Side-chain replacements in a minibinder against a DUF7344 protein

The target is a DUF7344 domain-containing protein from Haloprofundus.

Target sequence: MSTNDSGRSLSPSTAFELLADPSRRGVLYVLLDSDGPIRYERLVERVLGREITPYDDRRRLHLELHHTAIPKLANSRFVEYDERTRRLRLTDPHDELRPYLRFARSMDESES

Starting binder sequence: EEDEEEEEEEMEGMTPPTKLRLLIFALRLLIRIIRRLIKNGGDPDRIRFLIRRARLLIRFIIEVIRNA

Folding the sequences together gives this model.
């Protein structure tokens, strides 16, 4: 129906599917705050410290990130995982994701 | 009141279709976050705050639609 979206802007539905999961949101916030590629082990520590996922145990968070969240992000056009160096980075991060991440982040990090 | 004005000011430079798309995204995600907090027995005060924010967001969406 719609045309191939190579090079097209991110749709709200695709943004929602990507951002509906708190583990994927946590990874993206850490990557947004990083000044370049980040090692997987440090990423896990930083996501754990944000306390937005249901996993407050490093081992359980590692299992979720390694088996589910990061593979889904790496299959998106926004995250690259270099398995050789064990580093993650955003590939084309700022213009397309930024408005959606701003709203998501305000909801995760708002004062109560 | 002040939160409503701040949100409207942040949206000031957007076209109505772009603004509506982002607000609907925000509402969908907010509802999902609220549901997850309820399911996991989250802080009731935070849940109440987010529900109020969702109600305000719905009202703002309706106003954007009416003014389009």
């Amino acid at each position: 129906m719609s045309t191939n979206d190579s090079g097209r802007s991110l749709s709200p539905s695709t943004a929602f599917e990507l951002l509906a999961d708190p583990s994927r949101r946590g990874v993206l916030y850490v990557l947004l705050d990083s000044d370049g590629p980040i090692r997987y082990e440090r990423l896990v520590e930083r996501v754990l410290g944000r306390e937005i996922t249901p996993y407050d145990d490093r081992r359980r968070l590692h299992l979720e990130l390694h088996h589910t969240a990061i593979p889904k992000l790496a299959n998106s056009r926004f995250v690259e995982y270099d398995e050789r160096t064990r580093r993650l980075r955003l590939t084309d991060p700022h213009d397309e994701l930024r408005p959606y991440l701003r709203f998501a982040r305000s909801m995760d990090e708002s004062e109560s | 009141e002040e939160d409503e004005e701040e949100e409207e000011e942040e949206m000031e430079g957007m076209t109505p279709p772009t603004k509506l798309r982002l607000l609907i995204f925000a509402l969908r995600l907010l509802i999902r976050i609220i549901r997850r907090l309820i399911k996991n027995g989250g802080d009731p005060d935070r849940i109440r705050f987010l529900i109020r924010r969702a109600r305000l967001l719905i009202r703002f969406i309706i106003e954007v639609i009416r003014n389009a």

Every structure and every change in binding described here is a computed prediction, not a measurement.

Round 1. The starting binder is the first template, the design on which replacements are made and against which they are judged. What happens with Leu29 to Tyr? This leucine, on the binder's second helix, lies against the target's Phe16, Ala104 and Met107.

Result: Predicted affinity falls sharply, and the binder can no longer be placed reliably on the target. Tyrosine's rigid ring and polar hydroxyl probably fit poorly in a hydrophobic space that accommodates leucine.

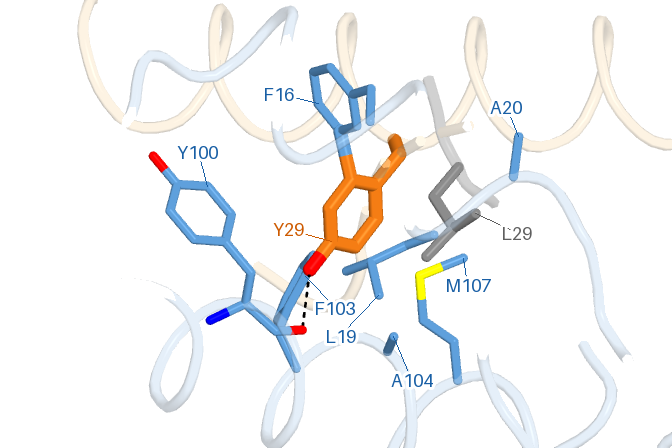
Leu29 to Tyr, with the old side chain in gray, the new one in orange, and target residues including Phe16, Ala104 and Met107 in blue. The close-ups each come from a single predicted structure, whose polar contacts are dashed; a bond that most other predictions lack is treated as absent in the text.

Round 2. How does Ala26 to Phe fare? The alanine, also on the second helix, touches the target's Phe103.

Result: The variant ranks lower and has no dependable binding pose, so Ala26 stays. The helix likely runs too close to the target here to admit a ring.

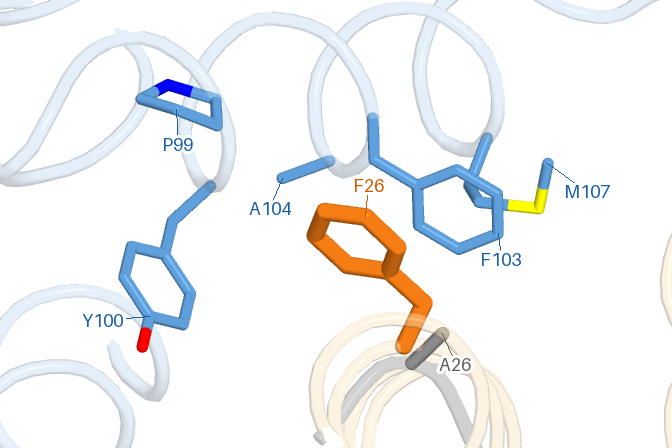
Ala26 to Phe, beside the target's Tyr100, Phe103 and Met107.

Round 3. What does Arg28 to Met do? This second-helix arginine rests against the target's Phe16.

Result: The replacement is predicted to be tolerated, with no clear gain, and the template is unchanged. Methionine keeps the Phe16 contact, while the binder's Leu22 picks up the target's Phe103, and its Ile24 and Phe25 reach the target's Pro12. Arginine's charge seems unnecessary here.

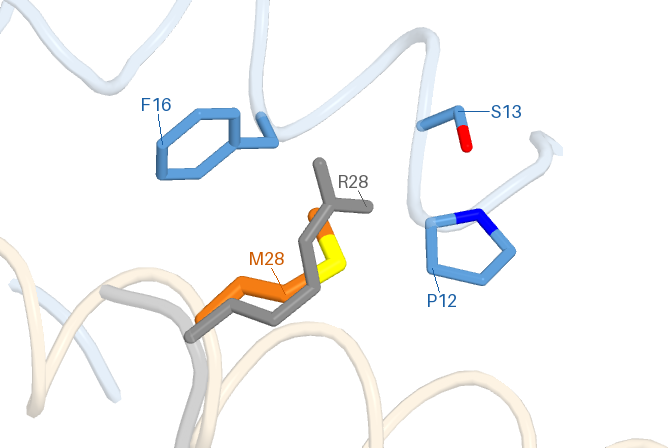
Arg28 to Met, with the target's Pro12, Ser13 and Phe16.

Round 4. What about Leu30 to Pro together with Arg46 to Pro? Leu30, on the second helix, touches the target's Met107. Arg46, on the third, hydrogen bonds to the target's backbone at Met107 and Ser110 and lies against Ser112.

Result: The pair is predicted to be severely damaging and is dropped. No reliable pose emerges. Proline lacks the backbone hydrogen that a helix needs, so either replacement could distort the binder as well as remove contacts.

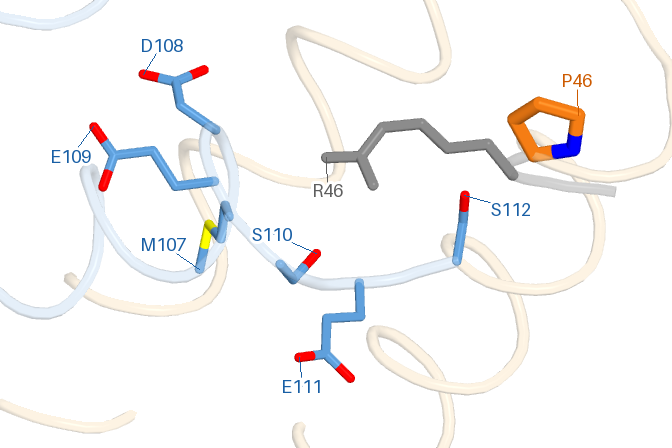
Arg46 to Pro, overlaid on the template's pose near the target's Met107, Ser110 and Ser112.

Round 5. What follows from Arg21 to Gly plus Phe25 to Gly, both on the second helix? Arg21 touches the target's Pro12, and Phe25 sits among the target's Ala15, Phe16, Leu19 and Tyr100.

Result: The variant ranks far below the template, and its position on the target is uncertain. Losing the phenylalanine ring plausibly empties a hydrophobic pocket, and glycines may loosen the helix, but the two effects cannot be separated.

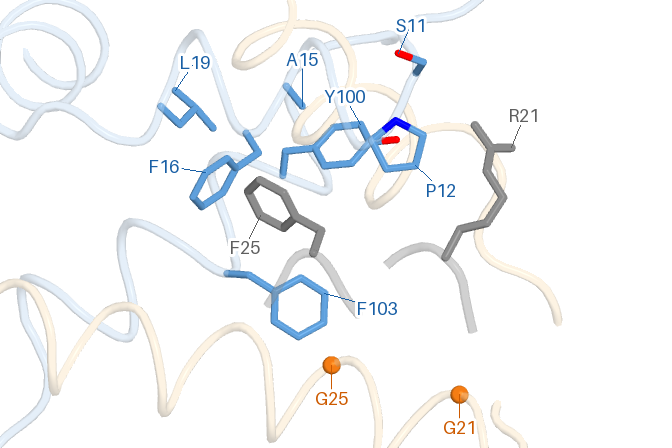
Arg21 to Gly and Phe25 to Gly, overlaid on the template's pose with the target's Pro12, Phe16, Leu19 and Tyr100.

Round 6. What is the effect of Glu10 to Leu? This glutamate, on the binder's first helix, makes no consistent contact with the target.

Result: Predicted affinity rises sharply, and this variant becomes the template. The new leucine lies against the target's Arg102 and Phe103. It probably extends the hydrophobic interface by covering the phenylalanine ring and the nonpolar stem of the arginine.

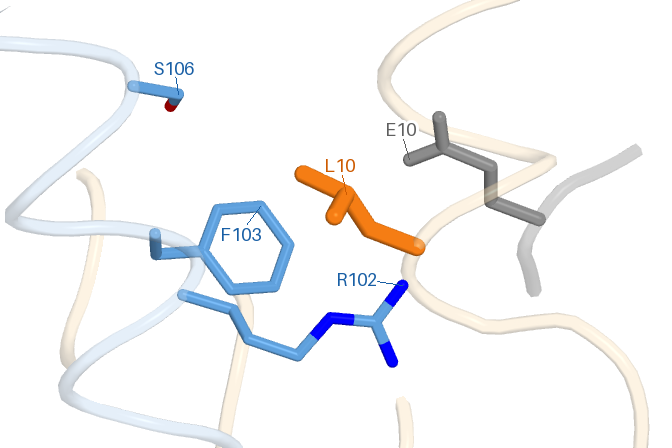
Glu10 to Leu, with the target's Arg102, Phe103 and Ser106.

Round 7. How do Leu22 to Glu and Leu29 to Val fare together? On the template's second helix, Leu22 touches the target's Pro99, Tyr100 and Phe103, and Leu29 touches its Phe16, Ala104 and Met107.

Result: The variant is predicted to bind much more weakly and is set aside, with no trustworthy pose. Glutamate would put a charge on a nonpolar surface, while valine is shorter than leucine and less suited to a helix. Either could be responsible.

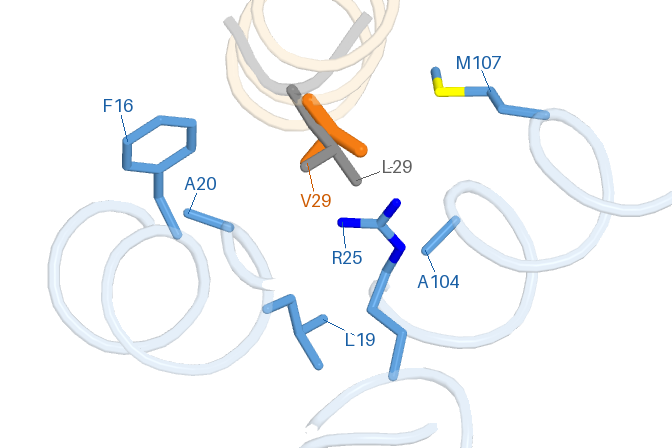
Leu29 to Val, overlaid on the template's pose among the target's Phe16, Ala104 and Met107.

Round 8. What comes of Leu30 to Ala with Ile33 to Met? Both second-helix residues touch the target's Met107, and Ile33 also meets the target's Arg25.

Result: The pair is predicted to be advantageous, and both replacements join the template. Ala30 and Met33 still touch Met107. The binder's Leu29, Arg46 and Leu50 gain contacts with the target's Arg25, Asp108 and Met107, respectively. In exchange, the binder's Arg32 and Arg46 lose hydrogen bonds to the target's backbone at Ala20 and Ser110, and its Phe49 leaves the target's Glu111. A smaller residue beside a more flexible one may let the helices settle around Met107, though neither replacement can be credited alone.

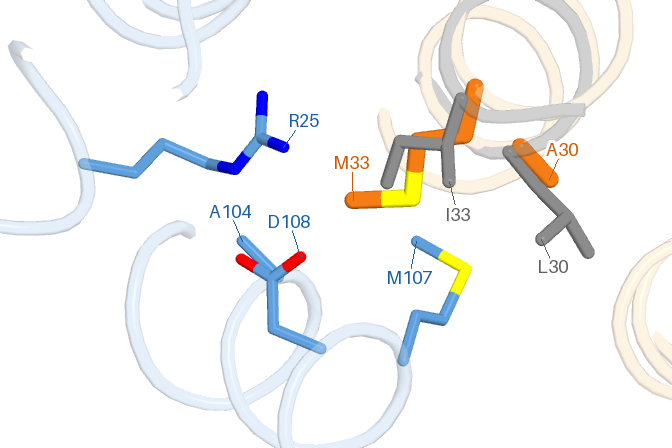
Leu30 to Ala and Ile33 to Met, with the target's Arg25, Met107 and Asp108.

Round 9. What does Ala30 to Thr do? The alanine sits against the target's Met107.

Result: Predicted affinity falls, so the template keeps alanine. Threonine only grazes Met107, and the binder's Leu29 loses its contact with that residue. Threonine branches next to the backbone and favors helices less than alanine or leucine, which may disturb the local fit.

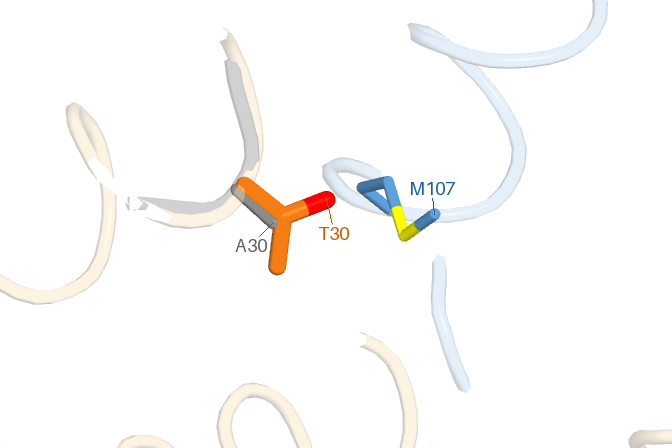
Ala30 to Thr, beside the target's Met107.

Round 10. What happens with Glu7 to Gly and Arg36 to Leu? Glu7, on the first helix, touches the target's Phe103, and Arg36, on the second, touches the target's Pro22.

Result: The variant ranks about level with the template and is not carried forward. Neither new residue makes a lasting contact, and the binder's Arg46 loses touch with the target's Asp108. The lost contacts appear to contribute little.

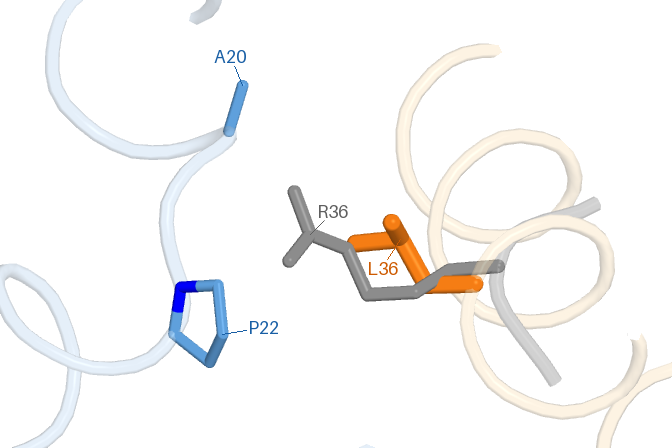
Arg36 to Leu, with the target's Ala20 and Pro22.

Round 11. How about Phe49 to Lys? This third-helix ring lies against the target's Ser110.

Result: Predicted affinity is essentially unchanged, and the template stands. Lysine just brushes the target's Ser110 and Glu111, and the binder's Ala30 loses contact with the target's Met107. A ring next to this polar tail of the target probably buries little hydrophobic surface, leaving little to lose.

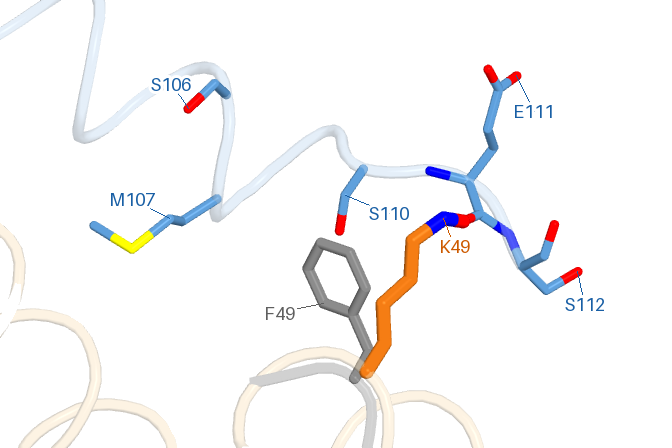
Phe49 to Lys, near the target's Ser110, Glu111 and Ser112.

Round 12. What is the effect of Leu22 to Lys? The binder's leucine covers the target's Pro99, Tyr100 and Phe103.

Result: This replacement is predicted to be highly damaging and is discarded. The binder adopts a different pose, with Lys22 against the target's Ala20 and Asp21 and forming a salt bridge to the latter. The original nonpolar patch likely disfavors a charge, which also fits the glutamate in round 7. A new salt bridge need not mean a better interface.

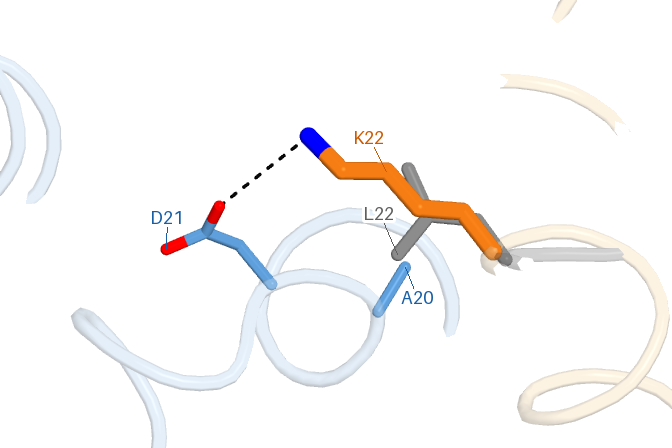
Leu22 to Lys, with the template overlaid on the variant's pose beside the target's Ala20 and Asp21.

Round 13. What does Arg28 to Tyr do? In the template, this arginine still rests against the target's Phe16.

Result: Tyrosine is predicted to be tolerated, without a clear benefit, so Arg28 remains. The ring keeps the Phe16 contact, the binder's Phe25 reaches the target's Pro12, and its Arg32 regains the hydrogen bond to the target's Ala20 backbone. Arginine, methionine and tyrosine all rank alike, perhaps because each offers Phe16 enough nonpolar surface.

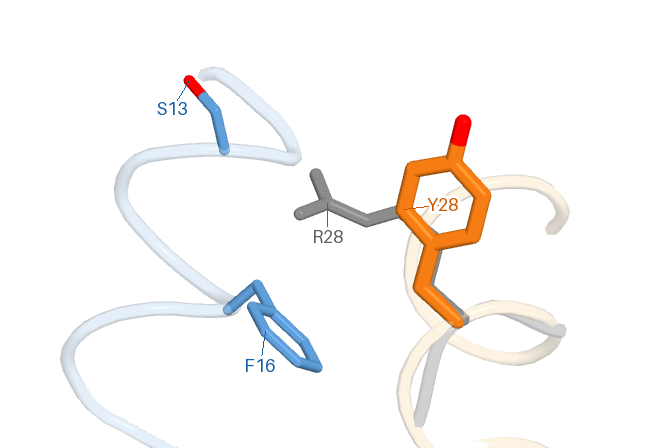
Arg28 to Tyr, with the target's Ser13 and Phe16.

Round 14. What follows from Ala30 to Gly plus Leu50 to Gln? These residues touch the target's Met107 from the second and third helices, respectively.

Result: Predicted affinity drops steeply, and neither replacement is kept. Glycine hardly reaches Met107, while glutamine hydrogen bonds to its backbone. The binder's Leu29 and Arg46 lose contact with the target's Phe16 and Asp108, respectively. Glycine may destabilize the helix, and glutamine may make the methionine's surroundings too polar, but their shares of the loss are unknown.

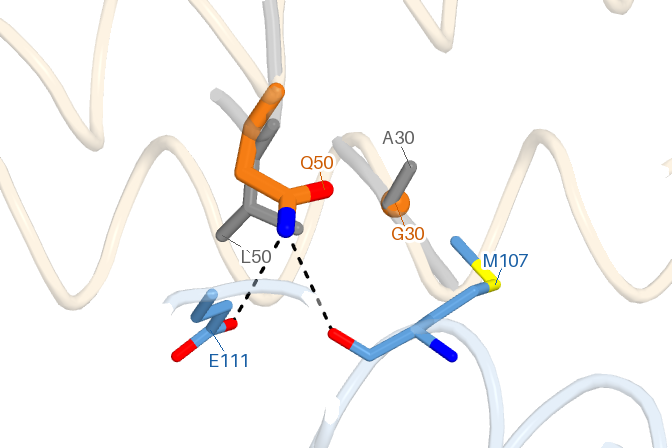
Ala30 to Gly and Leu50 to Gln, with the target's Met107 and Glu111.

Round 15. How does Leu57 to Tyr fare? This third-helix leucine makes only glancing contact with the target's Phe103.

Result: The variant is predicted to bind more tightly and becomes the template. Tyrosine lies against both Phe103 and Met107 of the target, and the binder's Glu7 gains a hydrogen bond to the target's Ser106. The binder's Ala30 and Arg46 give up contacts with the target's Met107 and Asp108, respectively. The longer aromatic side chain probably fills a gap that leucine leaves open.

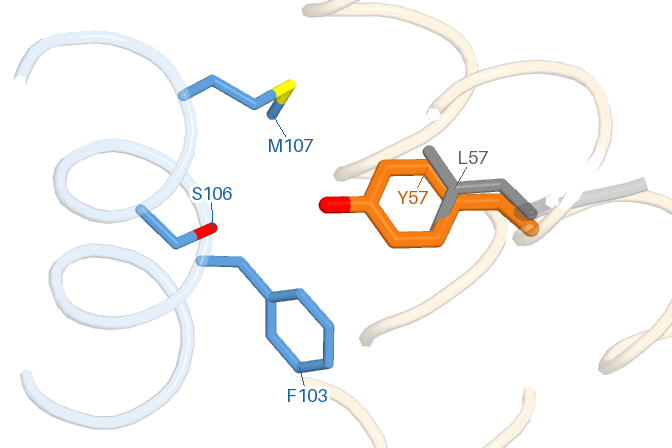
Leu57 to Tyr, with the target's Phe103, Ser106 and Met107.

Round 16. What happens with Phe25 to Asp? The binder's ring is now surrounded by the target's Pro12, Ala15, Phe16, Leu19 and Tyr100.

Result: The variant ranks far lower and cannot be placed with any certainty, so Phe25 stays. Aspartate is probably too short to fill this pocket and too costly to strip of water. Unlike round 5, this round isolates position 25.

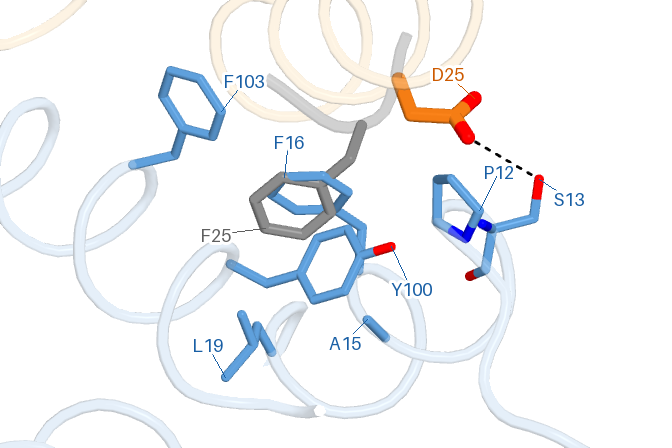
Phe25 to Asp, among the target's Pro12, Ala15, Phe16, Leu19 and Tyr100.

Round 17. What about Glu7 to Val? This first-helix glutamate now hydrogen bonds to the target's Ser106.

Result: Predicted affinity holds about steady, and the template is retained. Valine touches the target's Phe103, the binder's Ala30 regains the target's Met107, and its Arg53 loses a hydrogen bond to the target's Ser106 backbone. Together with the glycine in round 10, this suggests that position 7 is permissive.

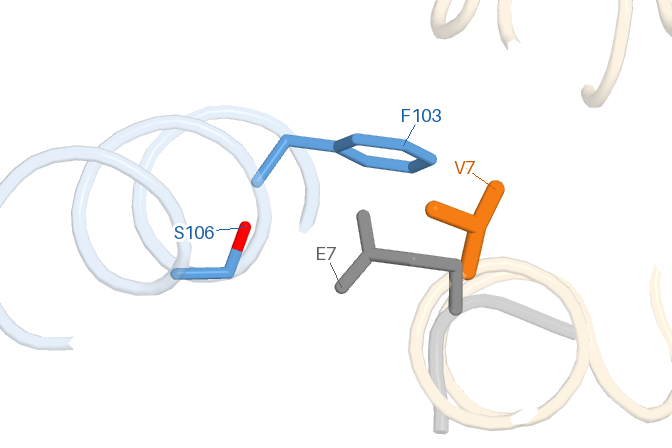
Glu7 to Val, with the target's Phe103 and Ser106.

The best design overall is the template from round 15, which carries Glu10 to Leu, Leu30 to Ala, Ile33 to Met and Leu57 to Tyr. It ranks far above the start, and its interface is predicted with confidence.

Final binder sequence: EEDEEEEEELMEGMTPPTKLRLLIFALRLAIRMIRRLIKNGGDPDRIRFLIRRARLYIRFIIEVIRNA

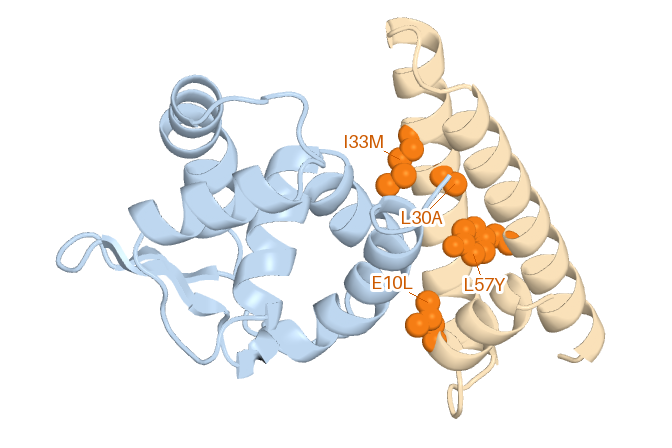
The whole final complex, with the target in pale blue, the binder in pale orange and the side chains that differ from the start as orange spheres.

The predictions favor a binder whose second helix presents a closely fitted hydrophobic face. That means a large nonpolar ring at position 25 for the pocket around the target's Phe16, Leu19 and Tyr100, leucine at 22 over the target's Pro99, Tyr100 and Phe103, a small residue at 26, and leucine at 29.

They also favor fuller coverage of the target's Phe103 and Met107. On the binder, this comes from leucine at 10, tyrosine at 57, and alanine at 30 paired with methionine at 33, probably helped by leucine at 50. Binder positions 7, 28, 36 and 49 accept the replacements tried with little predicted effect.

The predictions argue against a charge at binder position 22 or 25, an aromatic ring at 26 or 29, and threonine at 30. Proline or glycine in the contacting stretches of the second and third helices also looks risky, although that evidence comes only from paired replacements.